Substitutions in a minibinder against a CdiI immunity protein domain-containing protein

The target is a CdiI immunity protein domain-containing protein, modelled with this sequence: MPITNQQVTEHAFLQPLYEDAYFPDHLLDEGRAILHRLCERIEAEKPSDLAALYVLSHAATEEFNALEEKLEAAGSEIETVAREEIAEDFWFLATAYGFADVDVEEMIEPRNW

The starting minibinder has 63 residues: SKNRRLFVSIADDIEDYLKEKINELGEKEGFSPKTTDFLFRAVLKIAIAILKFIFKILGLDDR

Co-folded model of the target and the binder:
Amino acid sequence: MPITNQQVTEHAFLQPLYEDAYFPDHLLDEGRAILHRLCERIEAEKPSDLAALYVLSHAATEEFNALEEKLEAAGSEIETVAREEIAEDFWFLATAYGFADVDVEEMIEPRNW
Amino acid sequence: SKNRRLFVSIADDIEDYLKEKINELGEKEGFSPKTTDFLFRAVLKIAIAILKFIFKILGLDDR
Repeated sequence: MPITNQQVTEHAFLQPLYEDAYFPDHLLDEGRAILHRLCERIEAEKPSDLAALYVLSHAATEEFNALEEKLEAAGSEIETVAREEIAEDFWFLATAYGFADVDVEEMIEPRNW
Repeated sequence: SKNRRLFVSIADDIEDYLKEKINELGEKEGFSPKTTDFLFRAVLKIAIAILKFIFKILGLDDR
């Protein structure tokens, strides 16, 4: 089901990383897809509290763990710059869905990056 | 490239240093963990922007 939140549909997830040749565009596209799917799940499942939101964000974080392996195979990695951009976009989407009290570190707690 | 690896190394060291020092500040000033994390991310974002600019003016950025 397509994303309906206007704030999310207008947001260019991970855009600053596309300006850096260190990150292959096609792998950044996969990262965007992870974040878009997380937004779709939030709209479909309508988590009622932070604990329910974190179940969804942890699943997306595990997808980023798999993406990290692909990045490493391509001579890249989720390093300081990418880590901060990803964390910021997790924060962004959570607040766009009304979770202004979210803990970003909890959202991405199961990361290995 | 050698320059990108240098950038990554410096950026990772900056992140580690700032995490430590901002956490120490937050404990000393009595900031909540959420406030401390916000400050860390804000300062880190600025530091990385400065590092990128420095690499650009020194001709060390990979294109």

All structures here are computed, and every effect on binding is a prediction drawn from them, not a measurement.

The first mutant has methionine in place of Lys52, in the binder's second helix, and computed binding is essentially unchanged. The substitution removes a positive charge while keeping a long, flexible side chain. Neither version is placed reliably on the target, so no contacts can be compared. The starting design remains the reference, the best design so far, on which each new mutant is built and against which it is judged.

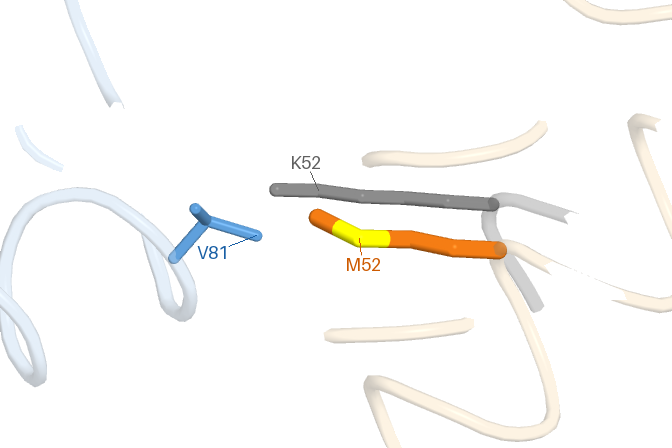
Methionine in place of binder Lys52, shown with target Val81; the old side chain is gray, the new one orange and target residues blue. Here and below, any dashes link polar atoms that lie close in one sampled model; the text counts only contacts that most of the models share.

With serine in place of Asp12, in the first helix, predicted affinity falls. Removing a carboxylate might seem helpful against an acidic target, but the position of the binder is uncertain with either residue, and the models offer no explanation. Asp12 stays.

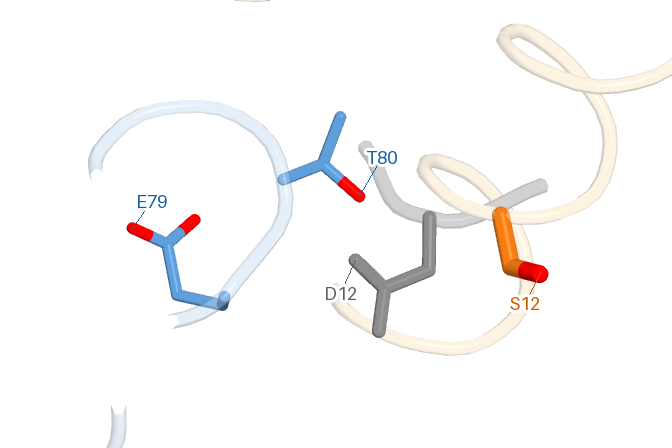
Serine in place of binder Asp12, shown with target Glu79 and Thr80.

Glutamate in place of Arg4, near the start of the first helix, makes computed binding go down. Again there is no dependable complex to inspect. Turning a positive charge into a negative one plausibly suits this carboxylate-rich target poorly, though that inference rests on chemistry alone.

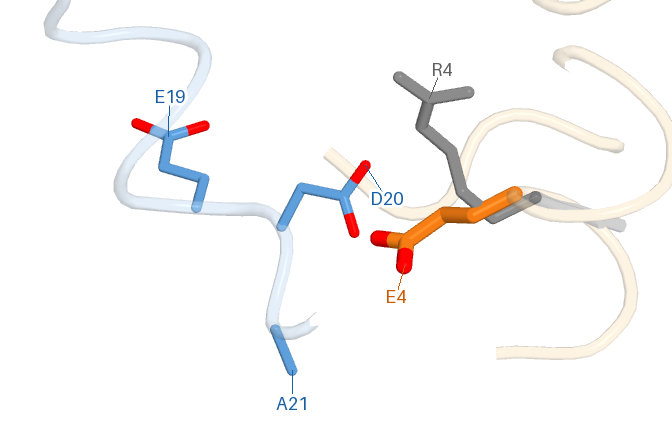
Glutamate in place of binder Arg4, with the old binder laid onto the new pose, shown with target Glu19, Asp20 and Ala21.

With histidine in place of Arg41, in the second helix, predicted affinity rises sharply. The binder now takes a well-defined position, in which His41 hydrogen-bonds to target Glu84 and Glu105 and rests against both, as well as Val104. Arginine would seem the natural partner for glutamates, but the compact imidazole ring probably fits between them where the longer side chain cannot. This mutant becomes the reference.

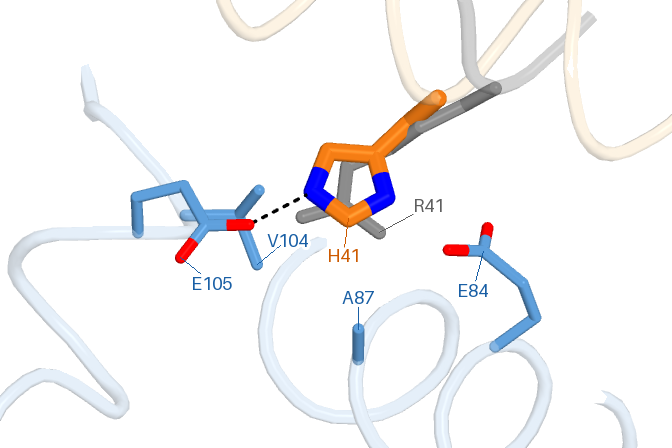
Histidine in place of binder Arg41, shown with target Glu84, Ala87, Val104 and Glu105.

Histidine in place of Val8, in the first helix, sends computed binding far down. Valine lies against target Glu79, whereas the mutant has no reliable placement at all. The likely reading is that this spot has room for a small nonpolar side chain but not a larger, polar ring. Val8 is kept.

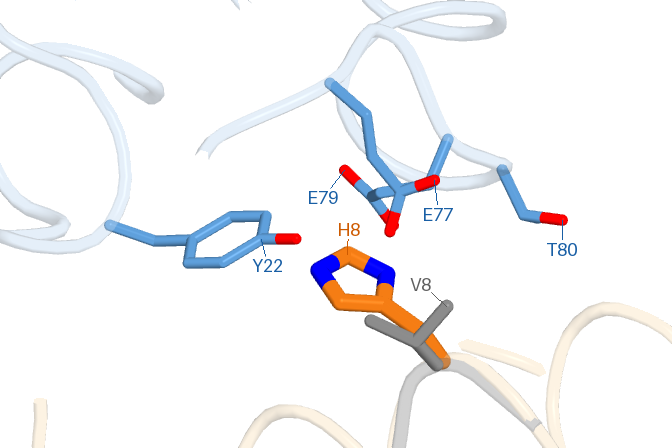
Histidine in place of binder Val8, with the mutant laid onto the earlier design's pose, shown with target Tyr22, Glu77, Glu79 and Thr80.

When the first helix carries tyrosine in place of Glu15, predicted affinity rises. The glutamate forms a salt bridge with target Arg83 and a hydrogen bond to Thr80, but sits near the like charge of Glu84. Tyrosine gives up those bonds, still lies against Thr80 and Arg83, and hydrogen-bonds to target Arg111. Elsewhere, binder Val8 meets target Tyr22 and the backbone of binder Ala11 bonds to Thr80, while binder Arg4 and Lys45 lose salt bridges to target Glu79 and Glu85, respectively. Relief of repulsion and the new hydrogen bonds appear to outweigh the losses, and Tyr15 is carried forward.

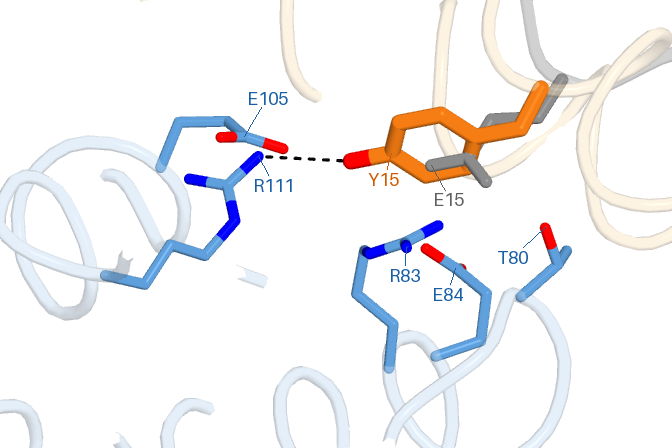
Tyrosine in place of binder Glu15, shown with target Thr80, Arg83, Glu84, Glu105 and Arg111.

Methionine in place of Arg4 makes predicted affinity fall steeply. Methionine preserves the contact with target Tyr22 but cannot reproduce arginine's salt bridge to Asp20, and a new bridge from binder Lys34 to target Asp101 does not compensate. Together with the earlier glutamate mutant, this suggests that position 4 needs its positive charge.

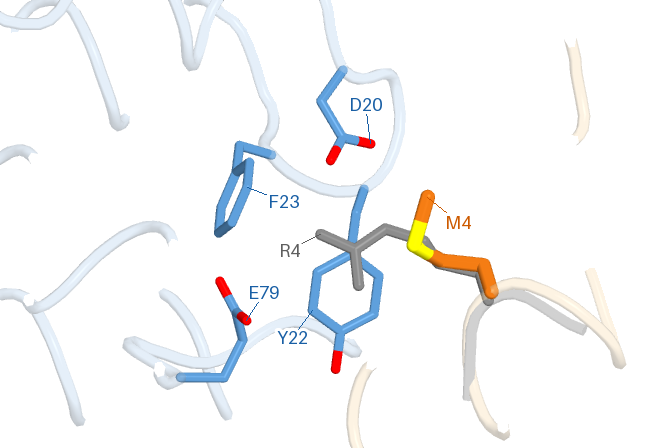
Methionine in place of binder Arg4, shown with target Asp20, Tyr22, Phe23 and Glu79.

With tryptophan in place of Tyr15, computed binding goes down by a wide margin. The indole still touches target Thr80 and Arg83, but the hydrogen bond to Arg111 disappears. An aromatic ring alone therefore seems insufficient, and tyrosine's hydroxyl, its slimmer shape or both may be what this site rewards.

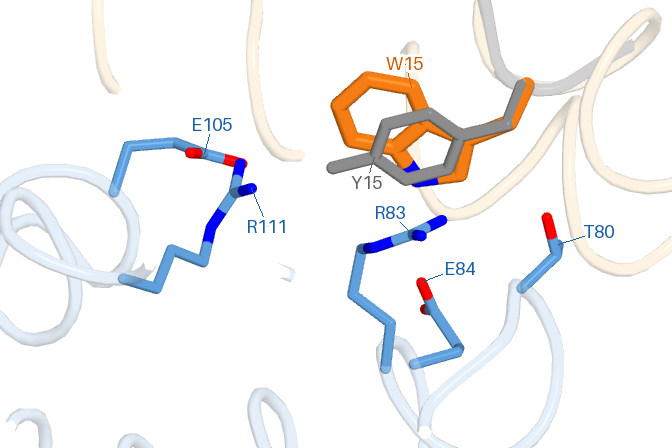
Tryptophan in place of binder Tyr15, shown with target Thr80, Arg83, Glu84, Glu105 and Arg111.

The next mutant has tryptophan in place of Phe7, in the first helix, and its predicted affinity falls greatly. Both rings contact target Val81, so the local contact does not explain the result. Binder Val8 parts from target Tyr22 and binder Asp37 from target Asp103, although binder Asp12 gains a salt bridge with target Arg83. The larger ring may shift the way the helices are seated.

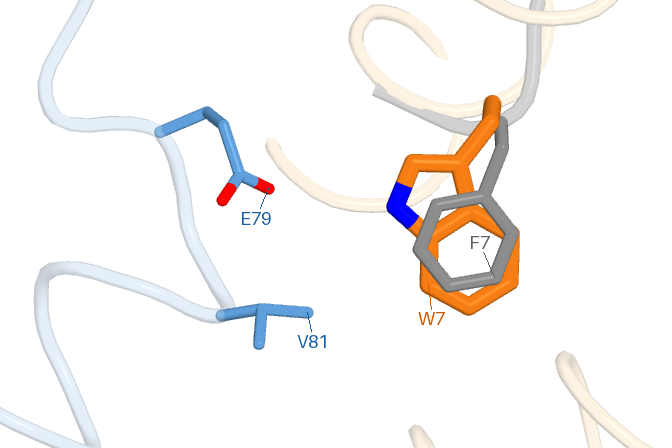
Tryptophan in place of binder Phe7, shown with target Glu79 and Val81.

Methionine in place of Arg5, also in the first helix, leaves computed binding about level. The arginine only grazes target Tyr22, and methionine makes no lasting contact. Unlike its neighbour Arg4, this residue seems to contribute little to the interface. The reference is unchanged.

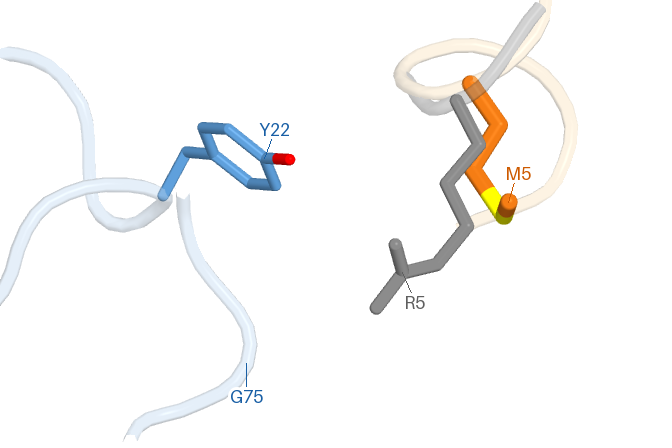
Methionine in place of binder Arg5, shown with target Tyr22 and Gly75.

With phenylalanine in place of Leu44, in the second helix, predicted affinity falls sharply. Leucine touches target Thr80, whereas the ring lies against Glu84. Binder Ala11 loses both its packing and its backbone hydrogen bond with Thr80, and restored salt bridges from binder Arg4 and Lys45 do not rescue the mutant. The added bulk plausibly pushes this part of the first helix off the target, and Leu44 stays.

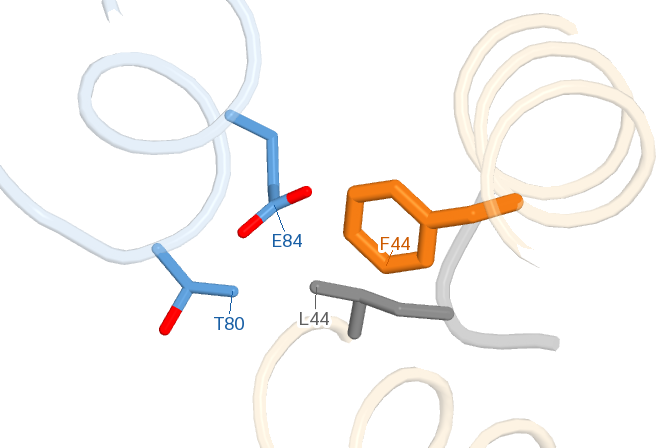
Phenylalanine in place of binder Leu44, shown with target Thr80 and Glu84.

A double mutant has tyrosine in place of Asp12 and tyrosine in place of Asp37, and computed binding goes down steeply. In the first helix, Asp12 hydrogen-bonds to the side chain and backbone of target Thr80, despite lying near Glu77 and Glu79. Tyr12 instead bonds to the backbone of target Ile78 and leans on Glu79. In the second helix, Tyr37 keeps contact with target Glu105 but trades Asp103 for Val104. The bond from binder Tyr15 to target Arg111 is also lost. Disrupted hydrogen bonding is a likely cause, but neither substitution can be singled out, and neither is kept.

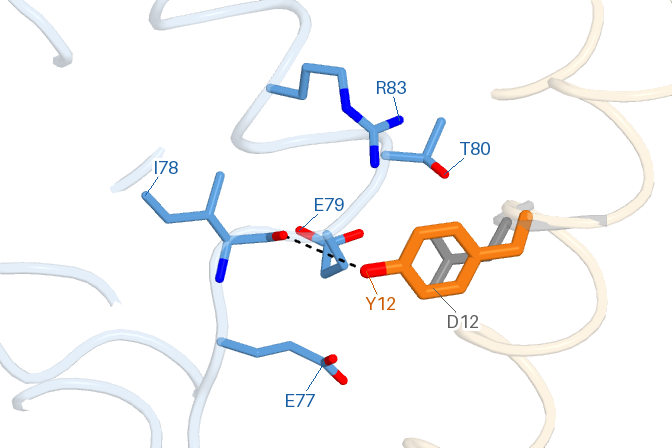
Tyrosine in place of binder Asp12, shown with target Glu77, Ile78, Glu79, Thr80 and Arg83.

For lysine in place of Asp37, predicted affinity falls. Locally the exchange looks attractive, since a like-charge pairing with target Asp103 becomes a salt bridge. However, binder Lys34 loses its hydrogen bond to the backbone of target Asp101, binder His41 no longer rests against target Glu84, and the backbone of binder Asp12 releases target Thr80. These scattered losses may cost more than the bridge supplies.

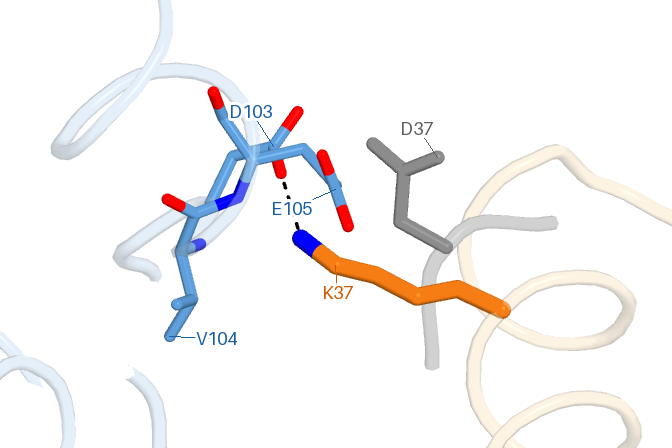
Lysine in place of binder Asp37, shown with target Asp103, Val104 and Glu105.

Isoleucine in place of Phe7 makes computed binding go down. Phenylalanine reaches target Val81, while the shorter, branched isoleucine holds no steady contact, and the backbone bond from binder Ala11 to target Thr80 is lost. Given the tryptophan result, position 7 seems to need a hydrophobic group of about phenylalanine's size.

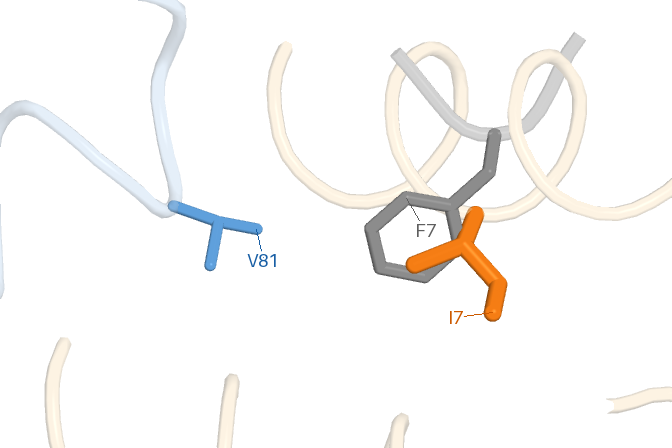
Isoleucine in place of binder Phe7, shown with target Val81.

With arginine in place of Lys19, further along the first helix, computed binding goes up. Both residues form a salt bridge with target Glu105, but arginine does so without lysine's close approach to the positive charge of target Arg111. Reduced repulsion may account for the gain, even though binder His41 stops packing against Glu105. Arg19 joins the reference.

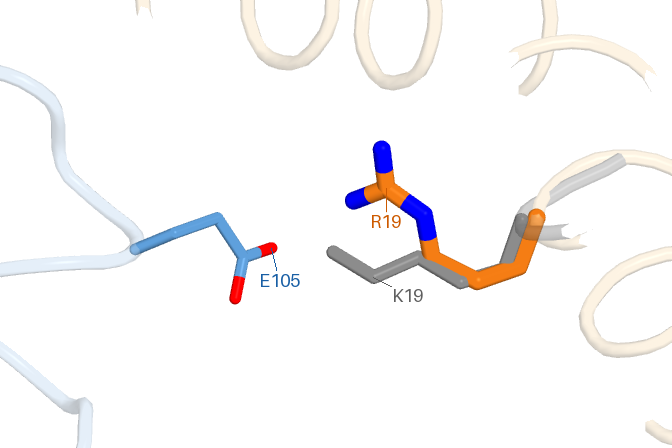
Arginine in place of binder Lys19, shown with target Glu105.

Another mutant combines asparagine in place of Ala11, in the first helix, with methionine in place of Lys52, in the second, and predicted affinity rises. Asn11 retains alanine's packing and backbone hydrogen bond with target Thr80. Met52 settles against target Val81, which lysine hardly reaches. Binder Ile48 also gains contact with target Val81 and Glu84, and binder Lys45 bridges to target Glu85, although binder Val8 leaves target Tyr22. Better nonpolar cover of Val81 is a plausible explanation, but the credit cannot be divided, since Met52 alone made no clear difference in the poorly placed starting design. Both substitutions are kept.

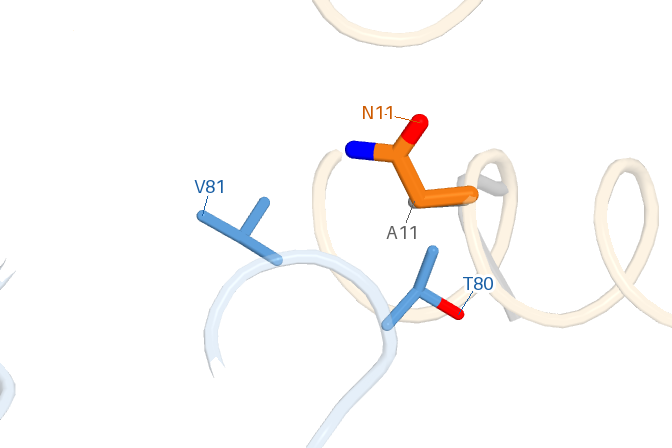
Asparagine in place of binder Ala11, shown with target Thr80 and Val81.

This mutant is the best design overall, differing from the start by Asn11, Tyr15, Arg19, His41 and Met52. Its predicted affinity is far higher, and its interface is modelled with confidence. Its sequence is: SKNRRLFVSINDDIYDYLREKINELGEKEGFSPKTTDFLFHAVLKIAIAILMFIFKILGLDDR

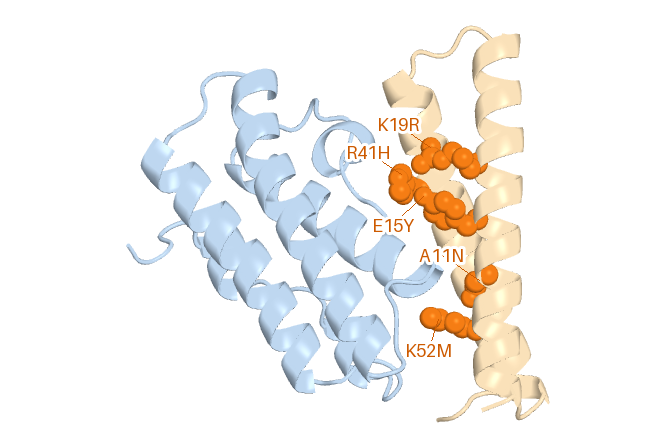
The whole final complex, with the target pale blue, the binder pale orange and side chains that differ from the start as orange spheres.

The predictions favor a binder that fits closely around target Thr80 and Val81. Binder Phe7, Ile48 and Met52 cover the valine with nonpolar side chains, while Asp12 and the backbone of Asn11 hydrogen-bond to the threonine. Nearby, the models prefer a compact histidine at binder position 41 to link target Glu84 and Glu105, and a tyrosine at position 15 to reach target Arg111. Positive side chains meet the surrounding acids: binder Arg4, Arg19 and Lys34 pair with target Asp20, Glu105 and Asp101, respectively, and binder Lys45 with target Glu85 and Glu88.

The predictions disfavor bulkier rings at binder positions 7, 8, 15 and 44, a shorter side chain at 7, and loss of the positive charge at 4. Nor do they reward positive charge everywhere on this acidic surface, since histidine outranks arginine at 41 and aspartate outranks lysine at 37. A complementary charge appears to help only where the side chain also fits.